The target was a protein of the MarR family, a group of winged-helix transcriptional regulators. The binder was a 119-residue nanobody (VHH).

Target sequence: MTPAEHSAPPGERAAGSWTFLSNHAHVLLCLASDPDQTLPVIAERVGITSRAVQLILVDLIDGGYVVRTRNGRRNHYEVNSDGHLRHPLEAHHSIADLIAALGLAEPGEPPPRGS

Starting nanobody sequence: QVQLVESGGGLVQAGGSLRLSCAASGSISNILGYGWYRQAPGKQRELVAAIFSNGSTKYADSVKGRFTISRDNAKNTVYLQMNSLKPGDTAVYYCNLDLWDGSEYEDYWGQGTQVTVSS

Co-folded model of the target and the binder:
């Protein structure tokens, strides 16, 4: 198994590597910024596999946070901003609160390195 | 293969009520949710209401307090109770079923049922 297979793009599992938000939150924030993104685009932005994004989306849809609609060959993922966060510590906050605090820049162009 | 059959549309006077039903049949796997959408002439299709597998719901702002989505899991049927109908609710209403088969998303749509609200 090579170092690249343990790196951030696929199968990130490094000890001591952490972020404040879960990948469920990262995927949801991506959809809030652009509901018409494809899974590979979301996967690249979050730094996980497309399969991991699929499974996260199943959880988000099953939990009532995202409505998925297929329009032709494209999926549209509408975020339910009225939903409440799941953990008891923050359950008094809505998804709208999360987006307001941590909303992403418009999709399309990632920032330059060190921006 | 999944088939969706809507019923309950029709002509009703403003202020009246209708109840739409949508029965799903066939090879139904993991239902992620049901949705009701509508499309008026010259307008884009819009989400009216959704009900998720966990029982939570989402409504369009224009119908909150007037419409109620519900389901009967034993019958694989979703309902839309529409009260206090307005002429602006006139549209073709579509049922949508969102599924996860373990590896791919699948979605199914009904043929639509006309709702016409006269003043």
């Amino acid at each position: 198994m090579t170092p690249a297979e343990h790196s951030a793009p696929p199968g990130e599992r490094a000890a001591g590597s952490w972020t404040f938000l879960s990948n469920h939150a990262h995927v949801l924030l991506c959809l809030a910024s652009d509901p018409d993104q494809t899974l590979p685009v979301i996967a690249e932005r979050v730094g996980i596999t497309s399969r991991a994004v699929q499974l996260i989306l199943v959880d988000l849809i099953d939990g009532g946070y995202v409505v998925r609609t297929r329009n032709g060959r494209r999926n549209h993922y509408e975020v339910n901003s009225d939903g409440h966060l799941r953990h008891p510590l923050e359950a008094h906050h809505s998804i709208a609160d999360l987006i307001a605090a941590l909303g992403l820049a418009e999709p399309g162009e990632p920032p330059p390195r060190g921006s | 293969q999944v088939q969706l059959v809507e019923s309950g549309g029709g002509l009703v006077q403003a202020g009246g009520s209708l109840r739409l039903s949508c029965a799903a049949s066939g090879s139904i796997s993991n239902i992620l949710g049901y949705g009701w959408y509508r499309q008026a002439p010259g307008k884009q299709r819009e989400l009216v209401a959704a009900i998720f597998s966990n029982g939570s719901t989402k409504y369009a702002d224009s119908v909150k307090g007037r419409f109620t989505i519900s389901r009967d899991n034993a019958k694989n049927t979703v309902y839309l109770q529409m009260n206090s109908l307005k002429p602006g609710d006139t549209a073709v209403y579509y049922c949508n079923l969102d599924l996860w088969d373990g590896s791919e998303y699948e979605d199914y749509w009904g043929q639509g049922t006309q709702v016409t609200v006269s003043s």

The site on the target combined a helical face (Arg51 to Gly63), strand segments (Val66 to Arg70, Glu78 and Val79) and the loop residues Gly64, Asn80 and Asp82. Residues were numbered sequentially along each chain, not by an antibody scheme. Each step made one edit to the parent, the best design up to that point. All structures and all shifts in binding were computational predictions, and none was checked by experiment.

## Step 1: Phe52 to Tyr

Binder Phe52, in CDR2, rested against target Gly64, Val66 and Val67. Introducing Tyr here greatly decreased the predicted affinity, and the starting design remained the parent. The variant could not be placed reliably on the target. The added hydroxyl may have been hard to accommodate against this largely nonpolar patch.

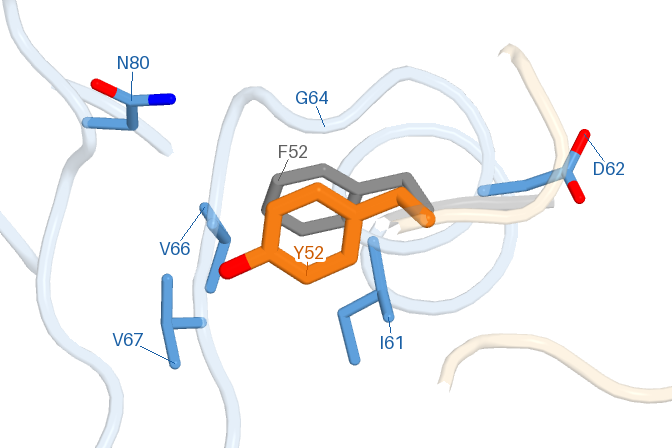
Phe52 to Tyr, with the old side chain in gray, the new one in orange and target residues, including Gly64, Val66 and Val67, in blue. Dashes in these pictures mark polar contacts in a single prediction; the description keeps to bonds found in a majority of the models.

## Step 2: Asp98 to Glu

Binder Asp98, in CDR3, lay against target Arg68 and formed a salt bridge with it. The edit to Glu was predicted to render the binder far less potent than the parent and was discarded. No dependable binding geometry emerged. Since the charge was conserved, the extra methylene probably misplaced the carboxylate or crowded its surroundings.

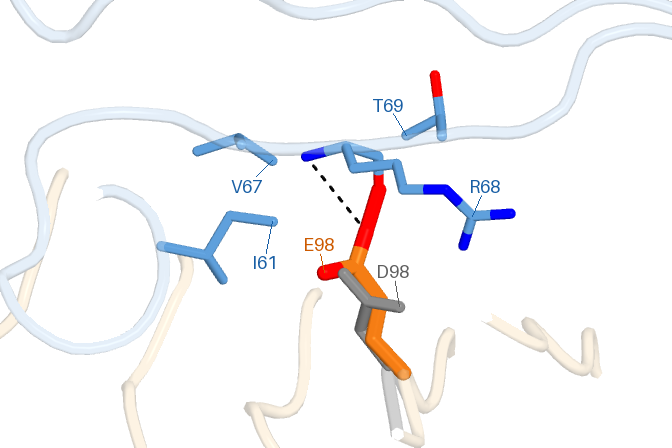
Asp98 to Glu, with target Ile61, Val67, Arg68 and Thr69.

## Step 3: Asp107 to Asn

Binder Asp107, in CDR3, also paired with target Arg68 and touched Arg70. With Asn in its place, the design was computed to be a far poorer binder, and the parent was kept. The bound arrangement was uncertain. Asn is nearly the same size as Asp but neutral, which suggested that these arginines needed a negative partner.

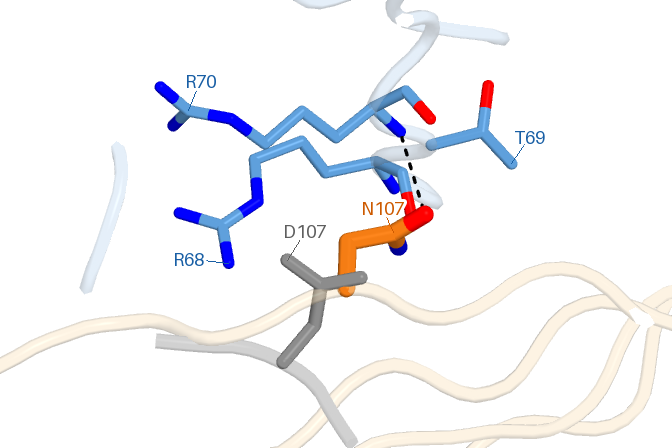
Asp107 to Asn, with target Arg68, Thr69 and Arg70.

## Step 4: Asn96 to Ala

Binder Asn96, at the base of CDR3, made no persistent contact with the target. In the presence of Ala, modelled binding appeared sharply diminished, and the edit was dropped. The variant had no well-defined placement, and the contacts did not explain the loss. Asn96 may have supported the shape of the loop.

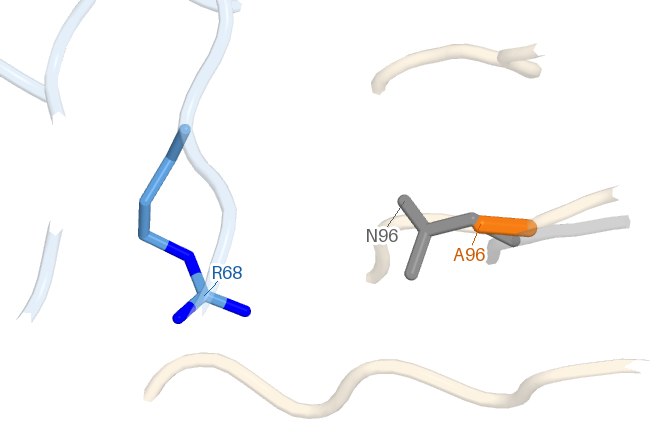
Asn96 to Ala, with target Arg68.

## Step 5: Leu32 to Tyr

This step examined Tyr in place of binder Leu32, a CDR1 residue that leaned on target Ile61. Predicted binding was greatly diminished by the edit, so the parent stood. No trustworthy complex was obtained. A long, rigid phenol was plausibly too bulky for the space that Leu had filled.

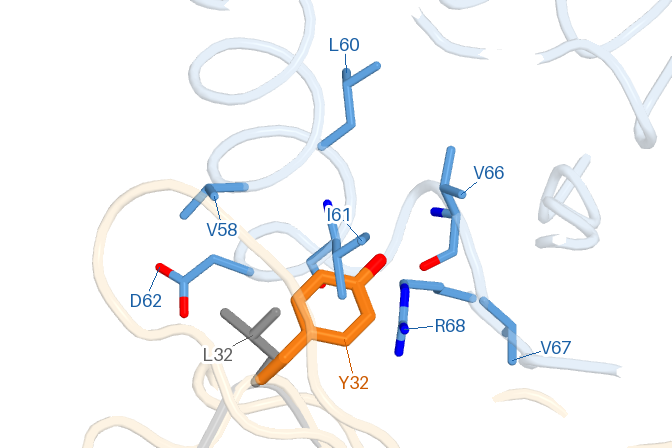
Leu32 to Tyr, superimposed on the parent's pose, with target residues including Val58, Ile61, Asp62 and Val66.

## Step 6: Asn54 to Ser

Ser replaced binder Asn54, in CDR2, which touched target Gly63 and hydrogen-bonded to its backbone. The predicted consequence was that binding worsened greatly, and the edit was set aside. The variant's contacts could not be assigned with confidence. Ser may have been too short to reach the backbone as the amide had.

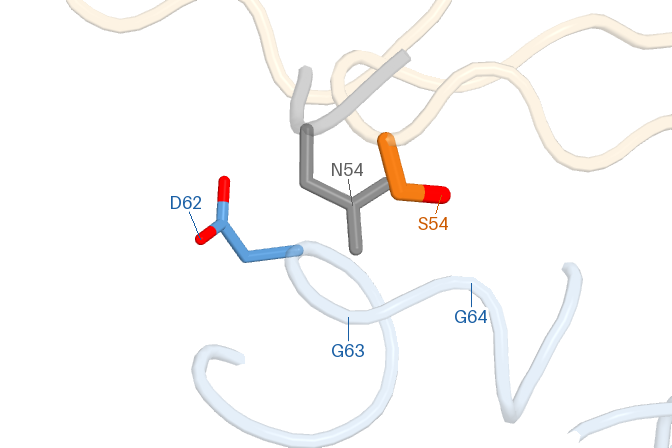
Asn54 to Ser, with target Asp62, Gly63 and Gly64.

## Step 7: Tyr105 to Phe

Binder Tyr105, in CDR3, sat against target Val58, Ile61 and Arg68 and hydrogen-bonded to the backbone of Gln54 and Val58. Introducing Phe increased the predicted affinity, and this variant became the parent. Phe105 gave up the hydrogen bonds, kept the packing and also reached target Leu57. The mostly hydrophobic surface seemed to prefer a plain ring, perhaps because the hydroxyl's bonds had not repaid the cost of removing it from water.

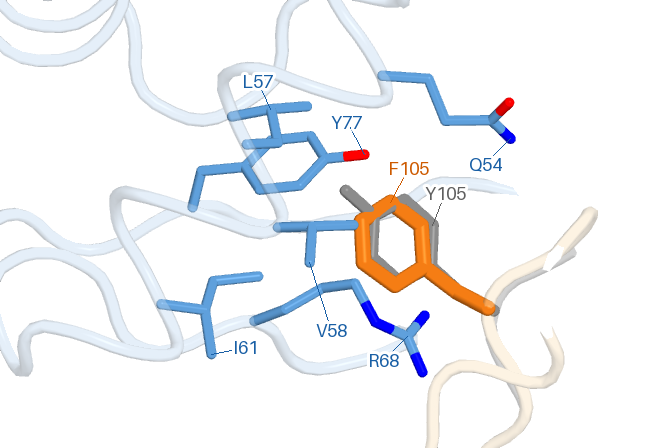
Tyr105 to Phe, with target residues including Gln54, Leu57, Val58, Ile61 and Arg68.

## Step 8: Lys58 to Phe

Binder Lys58, in CDR2, lay along target Glu78 and Asn80 and formed a salt bridge with the former. The edit to Phe was predicted to leave the binder about as potent as the parent and was not adopted. Phe58 touched target Val67, Glu78 and Asn80. Binder Ala50 also met target Val67, and the backbone of binder Thr57 hydrogen-bonded to target Asn80. These gains may have offset the lost salt bridge.

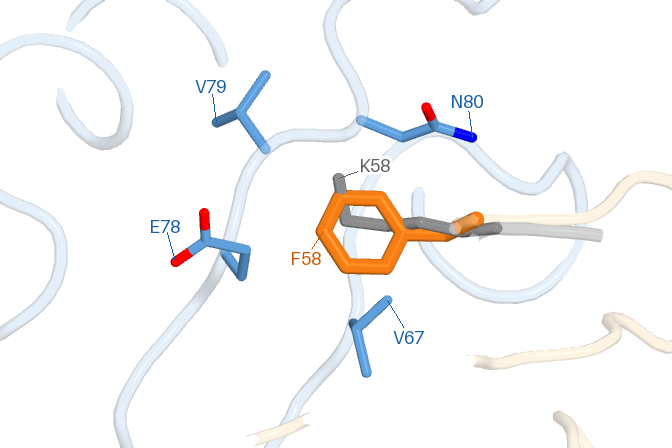
Lys58 to Phe, with target Val67, Glu78, Val79 and Asn80.

## Step 9: Phe52 to Asp

Binder Phe52, which covered target Gly64, Val66 and Val67, was changed to Asp. The result was expected to be a far poorer binder than the parent and was rejected. It showed no reliable binding mode. Asp presumably removed the ring's packing and set a charge against the valines. Together with step 1, this pointed to a need for a wholly nonpolar side chain.

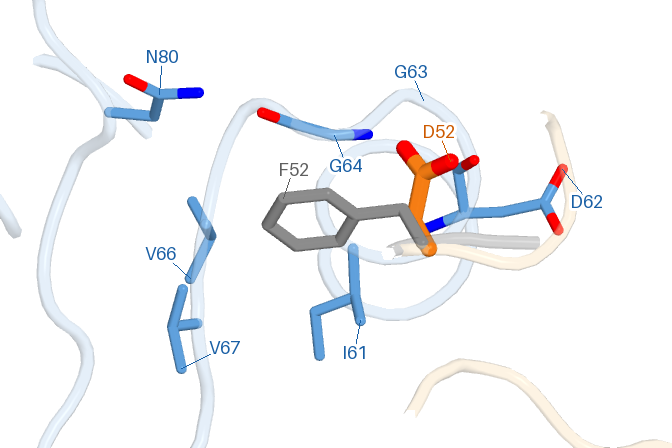
Phe52 to Asp, superimposed on the parent's pose, with target residues including Gly64, Val66 and Val67.

## Step 10: Asn30 to Gly

Binder Asn30, in CDR1, had no lasting contact with the target. With Gly present, computed binding appeared enhanced, and the edit joined Phe105 in the new parent. Gly30 made no lasting contact either, so the interface offered no direct explanation. Glycine's wider range of backbone angles may have eased CDR1 into its bound shape.

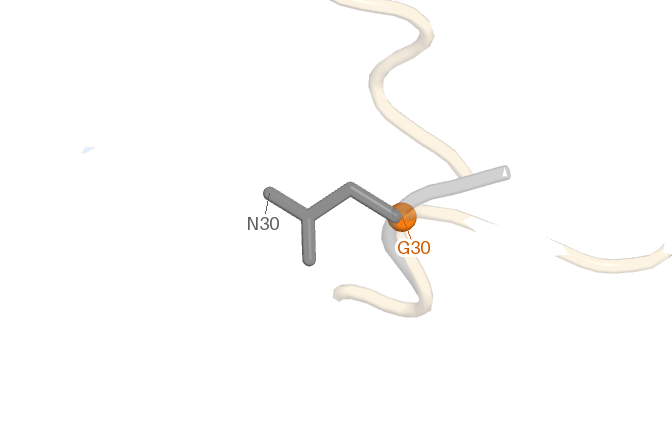
Asn30 to Gly, with no target residue near enough to be drawn.

## Step 11: Ser53 to Asn

Here Asn was examined in place of binder Ser53, in CDR2, which hydrogen-bonded to both the side chain and the backbone of target Asp62. Predicted binding was essentially unaffected, and Ser was retained. Asn53 kept only the side-chain bond, and binder Asn54 no longer packed against target Gly63. A donor for the Asp62 carboxylate was apparently sufficient.

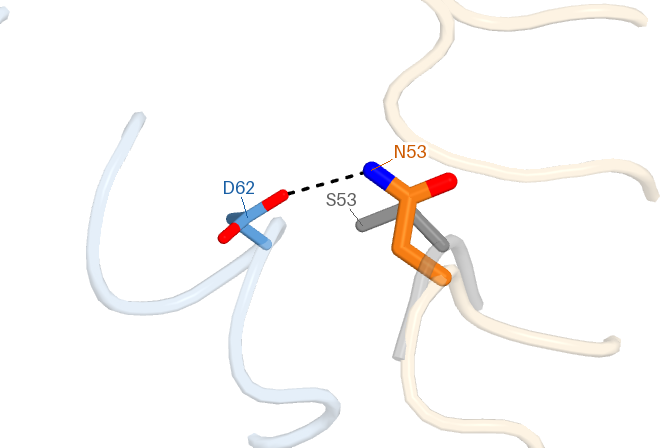
Ser53 to Asn, with target Asp62.

## Step 12: Phe105 to Trp

Trp replaced binder Phe105, which nestled among target Leu57, Val58, Ile61 and Arg68. As a consequence, modelled binding worsened greatly, and Phe stayed. Trp105 kept these neighbors and added target Gln54, while binder Ala50 met target Val67. However, binder Asn54 lost its packing with Gly63, binder Lys64 its salt bridge with Asp82, and binder Gly102 its backbone hydrogen bond with Arg51. The larger ring may have shifted the whole nanobody, gaining local contact at the expense of overall fit.

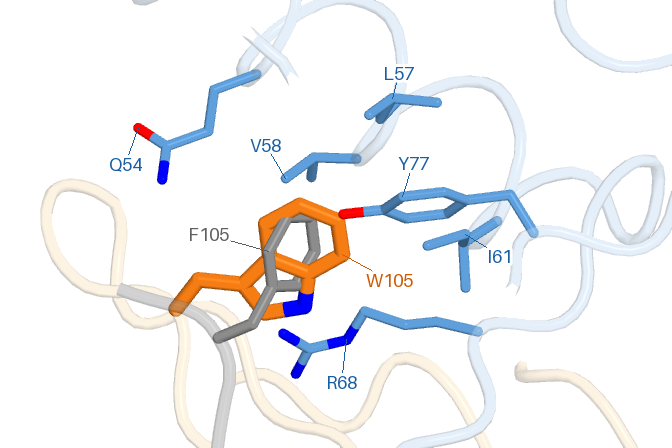
Phe105 to Trp, with target residues including Gln54, Leu57, Val58, Ile61 and Arg68.

## Step 13: Ser56 to Gly

Binder Ser56, in CDR2, only grazed target Gly63 and Gly64. The Gly variant was predicted to be on par with the parent and was not carried forward. Gly56 had no stable target contact. Binder Ala50 gained packing with target Val67, while binder Asn54 lost it with target Gly63. The Ser side chain probably contributed little.

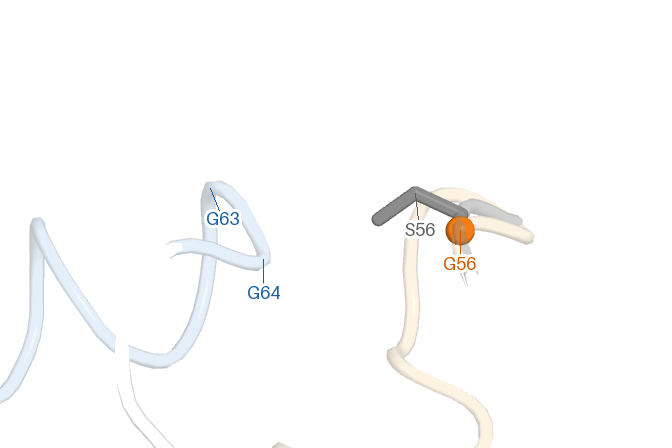
Ser56 to Gly, with target Gly63 and Gly64.

## Step 14: Glu106 to Arg

Binder Glu106, in CDR3, hydrogen-bonded through its backbone to target Arg68. In the presence of Arg, predicted binding appeared unaffected, and the parent was kept. Arg106 made the same bond. Even a charge reversal was tolerated, most likely because the contact did not involve the binder's side chain.

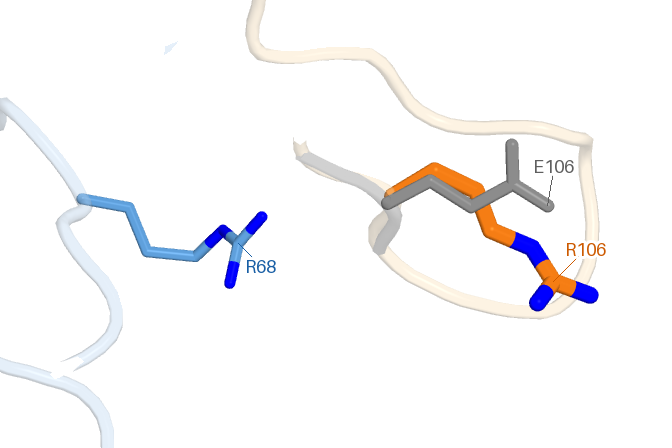
Glu106 to Arg, with target Arg68.

## Step 15: Gly33 to Asn

This step examined Asn at binder Gly33, a CDR1 position without consistent target contact. Computed binding was enhanced by the edit, and the variant became the parent. Asn33 brushed target Ile61 and Val66. Meanwhile, binder Ser53 lost its bond to the target's Asp62 backbone, Asn54 its packing with target Gly63, and Gly102 its bond to target Arg51. These contacts did not account for the gain, although the new side chain may have filled a gap or steadied the loop.

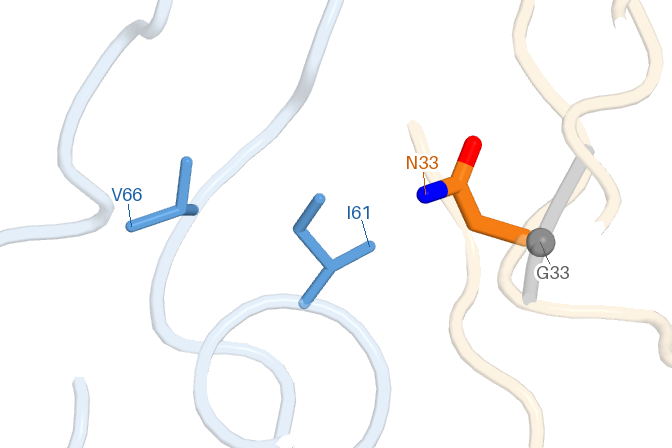
Gly33 to Asn, with target Ile61 and Val66.

## Step 16: Ser56 to Gly

In the new parent, binder Ser56 still skimmed target Gly63 and Gly64, and it was again changed to Gly. Predicted binding held at about the same level, and the edit was not adopted. Gly56 lost the faint contact, while binder Trp100 came to rest against target Arg51. As in step 13, the Ser side chain seemed dispensable.

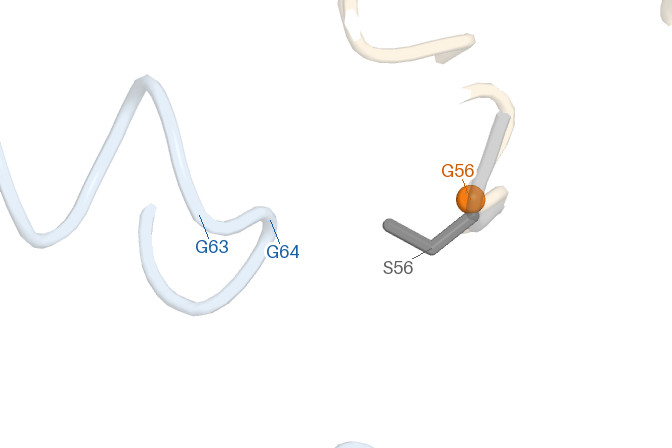
Ser56 to Gly, with target Gly63 and Gly64.

## Step 17: Glu106 to Gln

Binder Glu106 was by now only in marginal contact with target Arg68. Introducing Gln left the predicted affinity essentially unchanged, so Glu remained. Gln106 touched the same residue just as lightly. In agreement with step 14, charge at this position appeared to matter little.

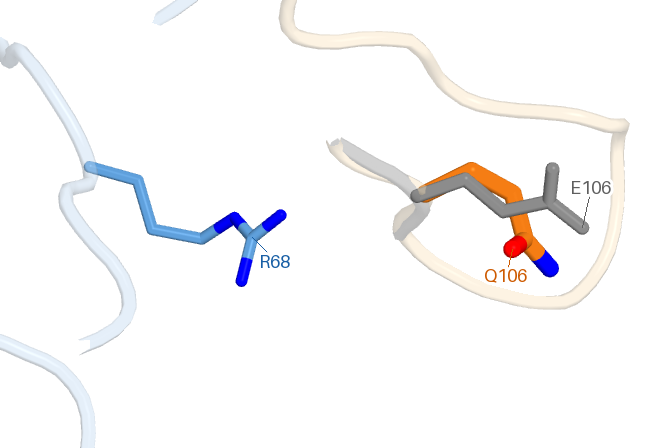
Glu106 to Gln, with target Arg68.

## Step 18: Asp101 to Glu

Binder Asp101, in CDR3, had no regular partner on the target. The edit to Glu was expected to leave the binder about equally potent, and the parent stood. Glu101 likewise found no partner, although binder Asp98 regained packing against target Arg68. Unlike in step 2, the extra methylene was probably harmless because it lay outside the contact surface.

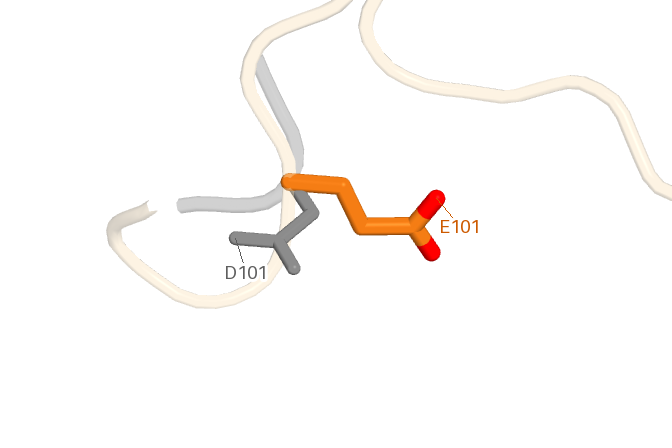
Asp101 to Glu, with no target residue near enough to be drawn.

## The final design

The best design was that of step 15, which carried Asn30 to Gly, Gly33 to Asn and Tyr105 to Phe. It was predicted to bind far better than the starting nanobody, and its interface was modelled with confidence.

Final sequence: QVQLVESGGGLVQAGGSLRLSCAASGSISGILNYGWYRQAPGKQRELVAAIFSNGSTKYADSVKGRFTISRDNAKNTVYLQMNSLKPGDTAVYYCNLDLWDGSEFEDYWGQGTQVTVSS

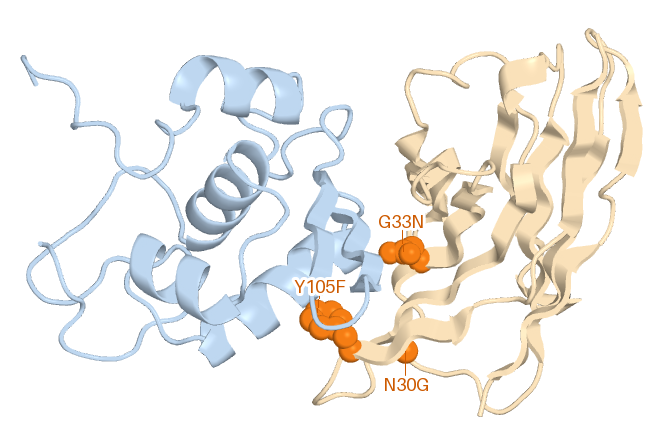
The whole final complex, with the target in pale blue, the binder in pale orange and the side chains that differ from the start as orange spheres.

## What the target wanted from a binder

The predictions favored closely sized, nonpolar side chains over the hydrophobic center of the site: binder Phe105 on target Leu57, Val58 and Ile61, binder Phe52 on target Gly64, Val66 and Val67, and binder Leu32 on target Ile61. Beside these, they favored short acidic residues, with binder Asp98 and Asp107 pairing with target Arg68, and Asp107 also with target Arg70. Binder Asn54 suited the backbone of target Gly63, and either Ser or Asn at binder position 53 served target Asp62. Binder Trp100 and the framework residues Tyr37, Leu47, Lys64 and Trp109 also made contacts but were never varied.

Among binder positions with little direct contact, the predictions favored Gly30, Asn33 and Asn96, possibly through loop shape. The edits tried at binder positions 56, 58, 101 and 106 made little difference. The predictions argued against Tyr at 32, 52 or 105, Trp at 105 and Asp at 52, and against lengthening Asp98, neutralizing Asp107 or shortening Asn54 or Asn96.